Antibody changes against a WGR domain-containing protein

The target is a WGR domain-containing protein from Morganellaceae, possibly a single domain of it: MVKQISTHSQEYRGFIIITLPRNATRKITQYHVTLSDGDDSCHSFGKFDALAQATGFIDSLFDKK

The starting Fv, with heavy (H:) and light (L:) chains each numbered sequentially: VH: QVQLVQSGAEVKKPGASVKVSCKASGYTYDDTDVNWMRQAPGQGLEWMGWISLENGGTTYADKFQGRVTFTLDTSISTAYMELSRLRSDDTAVYYCARNGYEVDPPLYWGQGTLVTVSS VL: DVVMTQSPLSLPVTLGQPASISCRSSQSFSKKYGYLLLHWYLQKPGQSPQLLIYLLFKRASGVPDRFSGSGSGTDFTLKISRVEAEDVGVYYCMQTLKTPPTFGQGTKLEIK

All structures and outcomes here are computed predictions, and none has been confirmed by experiment.

Should the binder carry L:p.Tyr33Phe, its predicted affinity holds steady, so the starting design remains the reference. The change removes a hydroxyl from CDR-L1, but neither version is placed reliably on the target, leaving no contacts to compare.

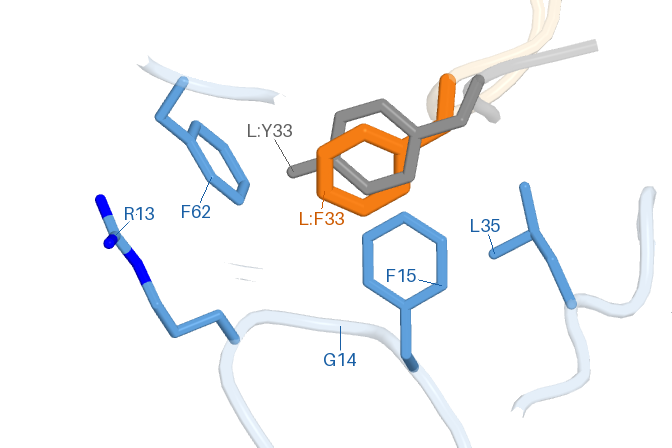
L:p.Tyr33Phe, with the old side chain gray, the new one orange, and target Arg13, Phe15, Leu35 and Phe62 blue. Only one of the repeated predictions is pictured each time, with dashes for its possible hydrogen bonds; the discussion ignores those that don't recur across predictions.

H:p.Asp104Leu and L:p.Phe57Met on the binder leave predicted binding flat. CDR-H3 loses a charge and CDR-L2 a ring, yet the binding arrangement stays uncertain. Neither change is kept.

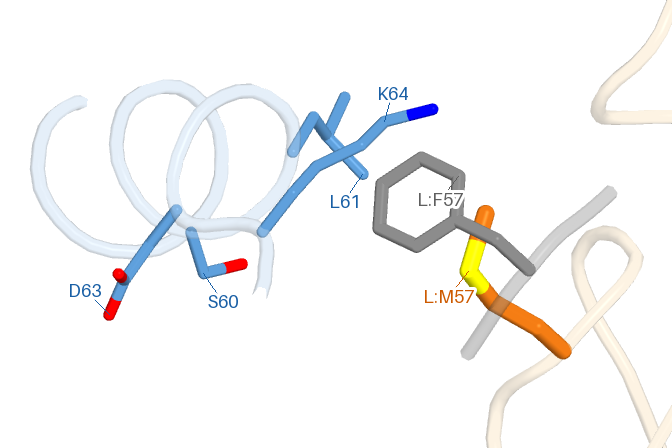
L:p.Phe57Met beside target Ser60, Leu61, Asp63 and Lys64.

Modelled affinity after H:p.Val103Ile stands level with the reference. One extra carbon in CDR-H3 does not settle where the antibody sits, and valine stays.

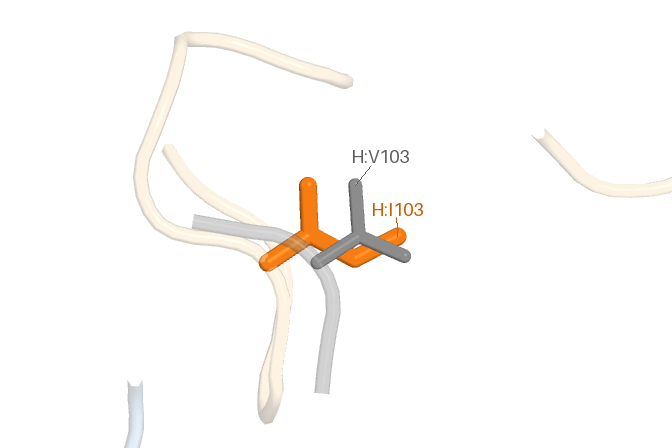
H:p.Val103Ile, with no target residue near enough to show.

If the binder carries L:p.Lys31Gly and L:p.Gly34Lys, its expected affinity rises, and this becomes the reference. A defined complex now appears. In CDR-L1, L:Lys34 lies against target Leu35 and His43 and forms a salt bridge with target Asp37, while L:Gly31 has no lasting contact. Lysine's greasy stem and charged tip plausibly suit this mixed patch, though the two changes are not tested separately.

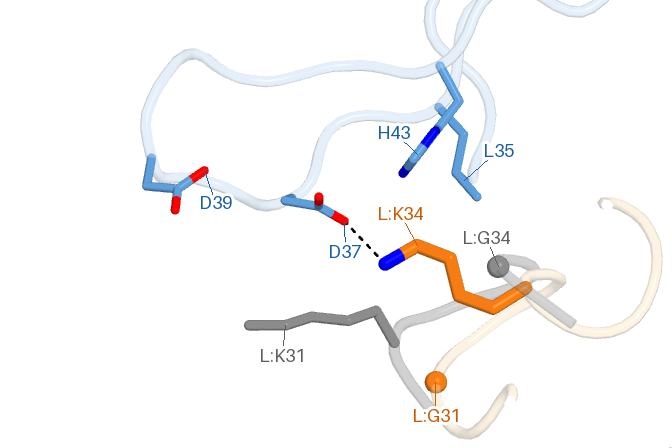
L:p.Gly34Lys and L:p.Lys31Gly with target Leu35, Asp37, Asp39 and His43.

L:p.Tyr33Asn on the binder sends predicted binding down, and it is not kept. The tyrosine hydrogen-bonds to the backbone of target Arg13 and rests against target Gly14, Phe15, Leu35 and Phe62. With asparagine the placement turns uncertain, probably because a small amide covers this hydrophobic patch less well in the current design.

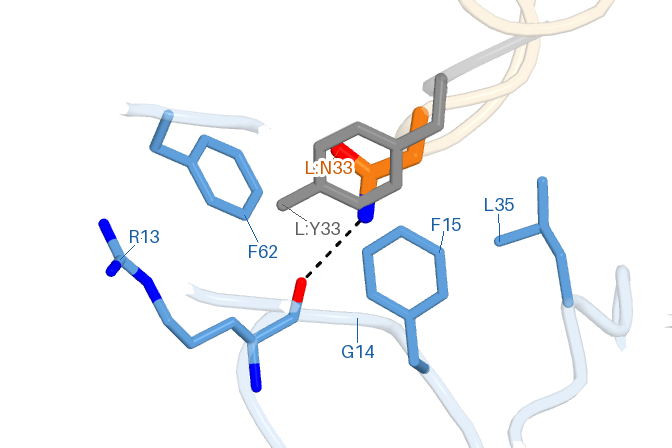
L:p.Tyr33Asn near target Arg13, Gly14, Phe15, Leu35 and Phe62.

Computed affinity after H:p.Val34Met, H:p.Val103Ile and L:p.Tyr33Asn stands below the reference, which stays. Neither valine has a consistent target contact, and replacing them does not appear to offset the lost tyrosine ring: the complex is again poorly defined.

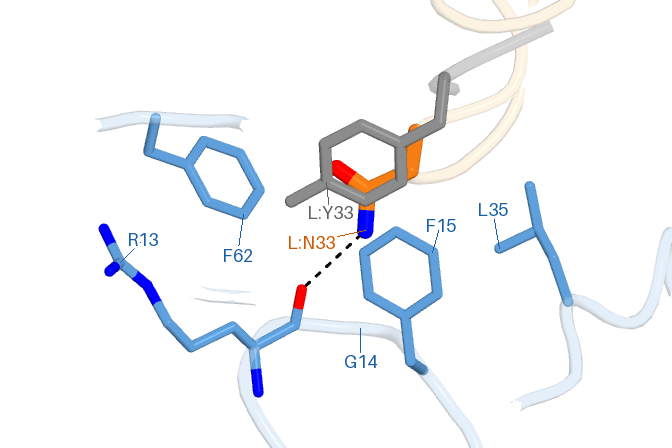
L:p.Tyr33Asn facing target Arg13, Phe15, Leu35 and Phe62.

Should the binder carry H:p.Tyr101Leu, L:p.Tyr35Val and L:p.Phe57Tyr, its predicted affinity falls, and the set is dropped. Beforehand, H:Tyr101 in CDR-H3 hydrogen-bonds to target Asp49, L:Phe57 touches target Leu61 and Lys64, and L:Tyr35 has no regular partner. Afterwards no reliable placement remains. Leucine's inability to make that hydrogen bond is one possible cause.

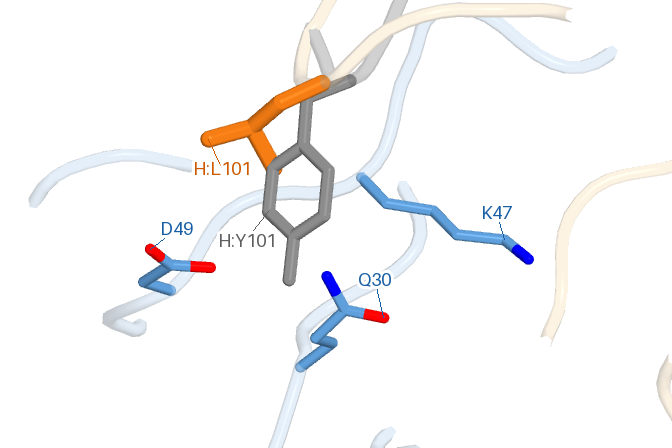
H:p.Tyr101Leu with target Gln30, Lys47 and Asp49.

H:p.Asp33Asn, H:p.Pro105Leu and L:p.Tyr33Asn on the binder send predicted binding far up, giving a new reference. Neither heavy-chain position contacts the target steadily, before or after, and L:Asn33 keeps only target Phe15 and Leu35. Elsewhere, H:Asp104 gains a backbone-to-backbone hydrogen bond with target Phe45, H:Tyr101 shifts its packing from target Asp49 to Lys47, and L:Lys32 meets target Gly14.

Since L:p.Tyr33Asn alone is unfavorable, the benefit seems to need at least one heavy-chain change. Removing proline may free CDR-H3 to pair with the target strand, but no variant isolates that effect.

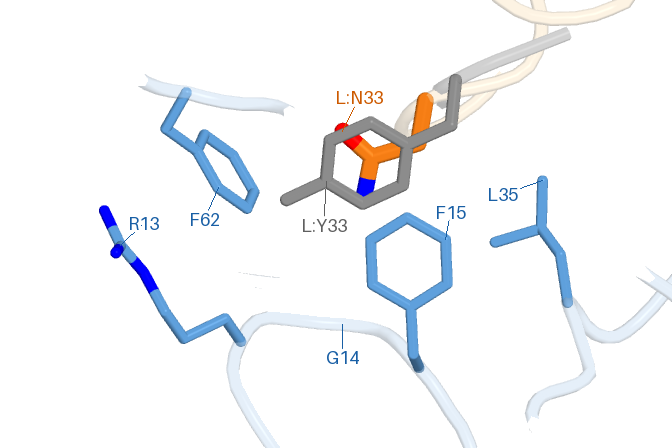
L:p.Tyr33Asn among target Gly14, Phe15, Leu35 and Phe62.

Modelled affinity after H:p.Asp104Asn, L:p.Lys32Arg and L:p.Lys34Gly stands far below the reference, so none is kept. H:Asn104 and L:Arg32 preserve their predecessors' contacts. L:Gly34, however, loses target Asp37 and His43 and only grazes target Leu35. That is the likeliest cost, and a new salt bridge from L:Lys98 to target Asp39 does not make up for it.

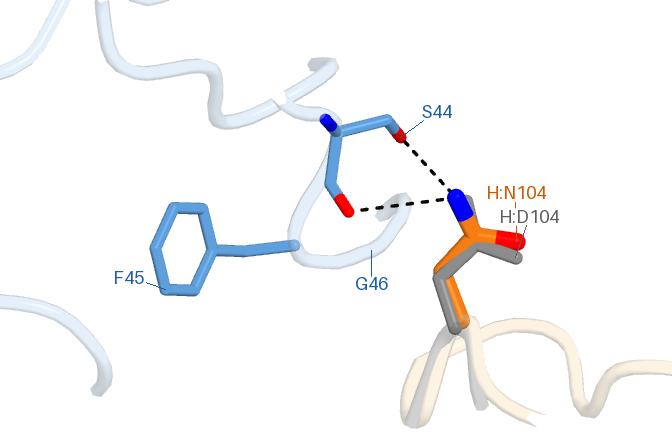
H:p.Asp104Asn alongside target Ser44, Phe45 and Gly46.

If the binder carries L:p.Lys58Val and L:p.Leu97Ile, its expected affinity falls sharply, and both are discarded. L:Lys58 in CDR-L2 lies along the target helix at Phe57 and Leu61 and hydrogen-bonds to target Ser60. Valine, short and nonpolar, merely brushes target Leu61, which also loses its contact with L:Leu36. The CDR-L3 residue is marginal in either form, so the missing lysine probably matters more.

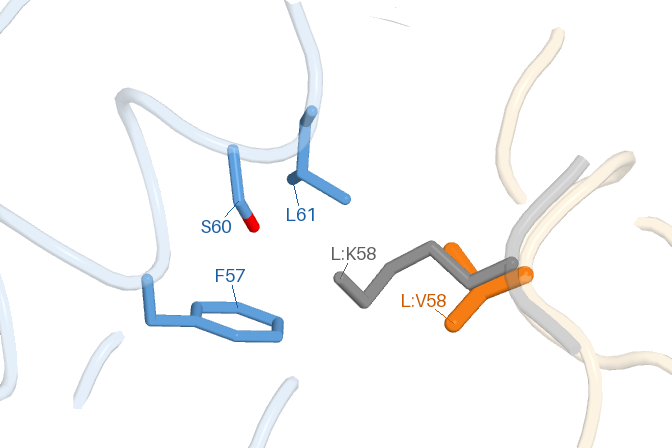
L:p.Lys58Val beside target Phe57, Ser60 and Leu61.

L:p.Lys32Ser, L:p.Leu37Asp and L:p.Leu55Pro on the binder take predicted binding far down, with no dependable placement left. In the reference, which stays, L:Lys32 touches target Gly14, L:Leu37 covers target His43 and Phe45, and L:Leu55 covers target Phe45, Phe57 and Leu61. Aspartate would put a charge against this hydrophobic surface, and proline could distort CDR-L2.

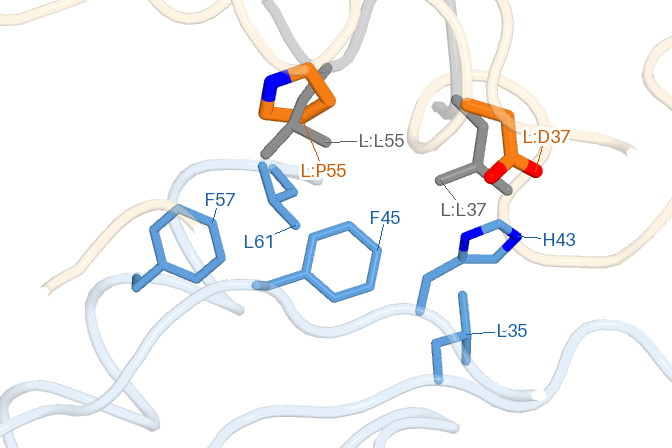
L:p.Leu55Pro and L:p.Leu37Asp with target His43, Phe45, Phe57 and Leu61.

Computed affinity after L:p.Ser30Asn, L:p.Asn33Arg and L:p.Lys34Gly stands below the reference, and the set is dropped. L:Asn30, like the serine, has no stable partner, while L:Arg33 trades target Phe15 for Phe62. Glycine again removes the salt bridge to target Asp37 and the packing around it, and H:Asp104 loses its backbone bond to target Phe45. Both losses may contribute, despite a new salt bridge between H:Asp31 and target Arg26.

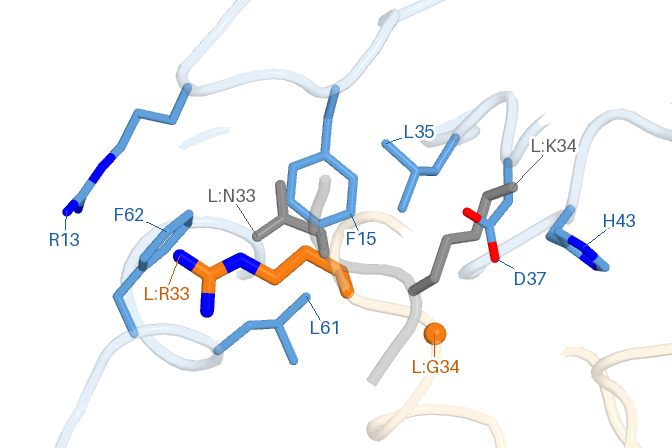
L:p.Asn33Arg and L:p.Lys34Gly near target Phe15, Leu35, Asp37, His43 and Phe62.

Should the binder carry H:p.Tyr101Asp, L:p.Asn33Phe and L:p.Leu37Phe, its predicted affinity holds about steady, and the reference is unchanged. H:Asp101 keeps the hydrogen bond to target Gln30 and the backbone pairing with target Lys47, but lacks the ring's packing and brings a like charge near target Asp49. L:Phe33 adds target Phe62, L:Phe37 keeps the leucine's partners, and H:Asp31 pairs with target Arg26, while H:Asp104 and L:Lys32 lose packing. Gains and losses may simply cancel.

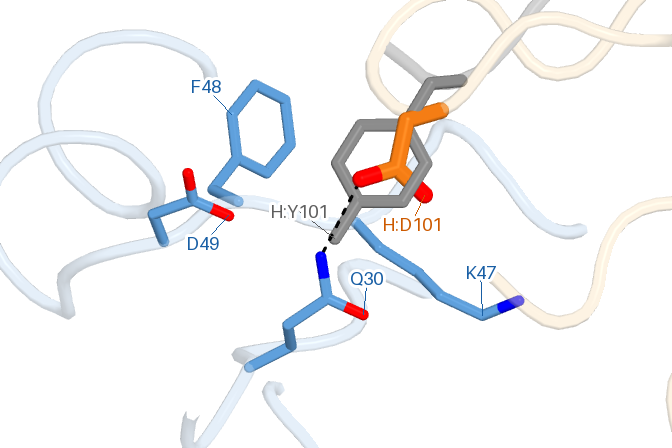
H:p.Tyr101Asp with target Gln30, Lys47, Phe48 and Asp49.

H:p.Val103Ile on the binder now moves predicted binding up, and this becomes the reference. Both side chains only skim target Phe45, and L:Lys58 loses its contact with target Phe57, so the contacts do not explain the gain. The same change is neutral in the starting design, which shows how much an effect can depend on its background.

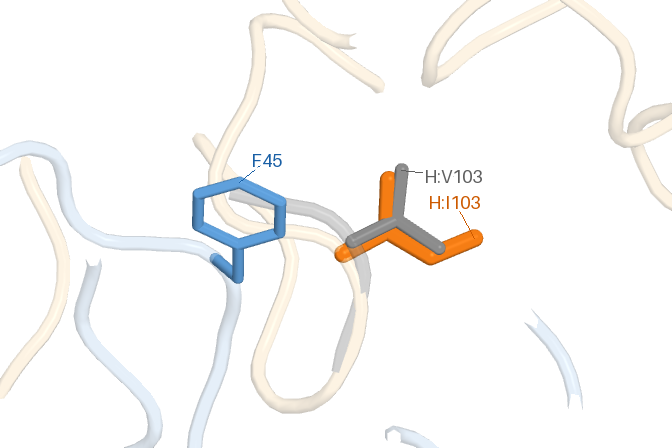
H:p.Val103Ile beside target Phe45.

Modelled affinity after H:p.Tyr101Phe and H:p.Glu102Asp stands below the reference, and neither is kept. H:Phe101 retains backbone pairing with target Lys47 but loses the hydrogen bonds to target Gln30 and Asp49 and the contact with target Phe48. H:Asp102 touches target Phe48 just as glutamate does, so the missing hydroxyl is the more likely cause.

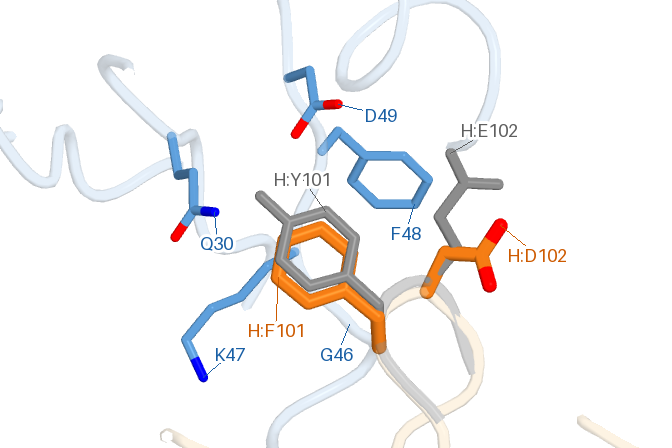
H:p.Tyr101Phe and H:p.Glu102Asp with target Gln30, Lys47, Phe48 and Asp49.

If the binder carries H:p.Asp30Thr, H:p.Tyr101Phe and L:p.Leu36Trp, its expected affinity falls steeply, and the reference stays. H:Thr30, like the aspartate, makes no persistent contact, and H:Phe101 forfeits the same hydrogen bonds. L:Trp36 reaches target Phe62 as well as Phe45 and Leu61, but H:Asp104 loses its backbone bond to target Phe45. The bulky indole may disturb the fit even as it touches more of the target.

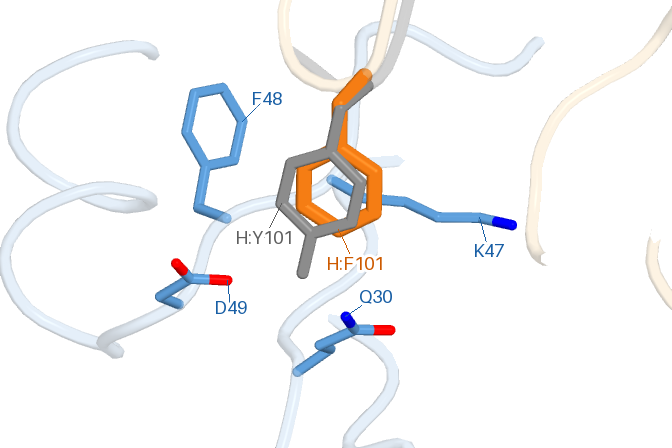
H:p.Tyr101Phe near target Gln30, Lys47, Phe48 and Asp49.

The best design carries H:p.Asp33Asn, H:p.Val103Ile, H:p.Pro105Leu, L:p.Lys31Gly, L:p.Tyr33Asn and L:p.Gly34Lys. It is predicted to bind far better than the start, with moderate confidence in its interface.

Its sequence: VH: QVQLVQSGAEVKKPGASVKVSCKASGYTYDDTNVNWMRQAPGQGLEWMGWISLENGGTTYADKFQGRVTFTLDTSISTAYMELSRLRSDDTAVYYCARNGYEIDLPLYWGQGTLVTVSS VL: DVVMTQSPLSLPVTLGQPASISCRSSQSFSGKNKYLLLHWYLQKPGQSPQLLIYLLFKRASGVPDRFSGSGSGTDFTLKISRVEAEDVGVYYCMQTLKTPPTFGQGTKLEIK

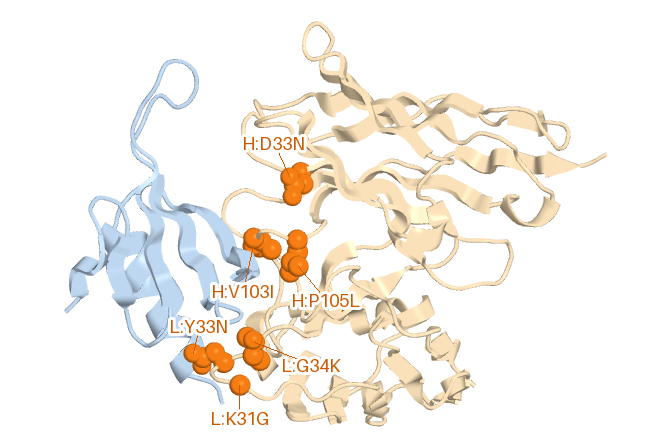
The whole complex, with the target pale blue, the binder pale orange and the changed side chains as orange spheres.

For this target, the predictions favor a CDR-H3 that pairs backbone to backbone with the target strand, H:Asp104 at target Phe45 and H:Tyr101 at target Lys47. Tyrosine suits the latter site by offering both a ring and hydrogen bonds to target Gln30 and Asp49, and H:Ile103 is preferred nearby. They also favor hydrophobic side chains around target Phe45 and Leu61, supplied by L:Leu36, L:Leu37 and L:Leu55, flanked by long lysines: L:Lys34 for target Asp37 and L:Lys58 for the helix at target Ser60.

The predictions argue against shortening those lysines, swapping H:Tyr101 for phenylalanine, or putting aspartate, proline or tryptophan into the leucine cluster, although each warning comes from combined changes. Giving up the ring of L:Tyr33 looks affordable only alongside the heavy-chain changes that accompany it.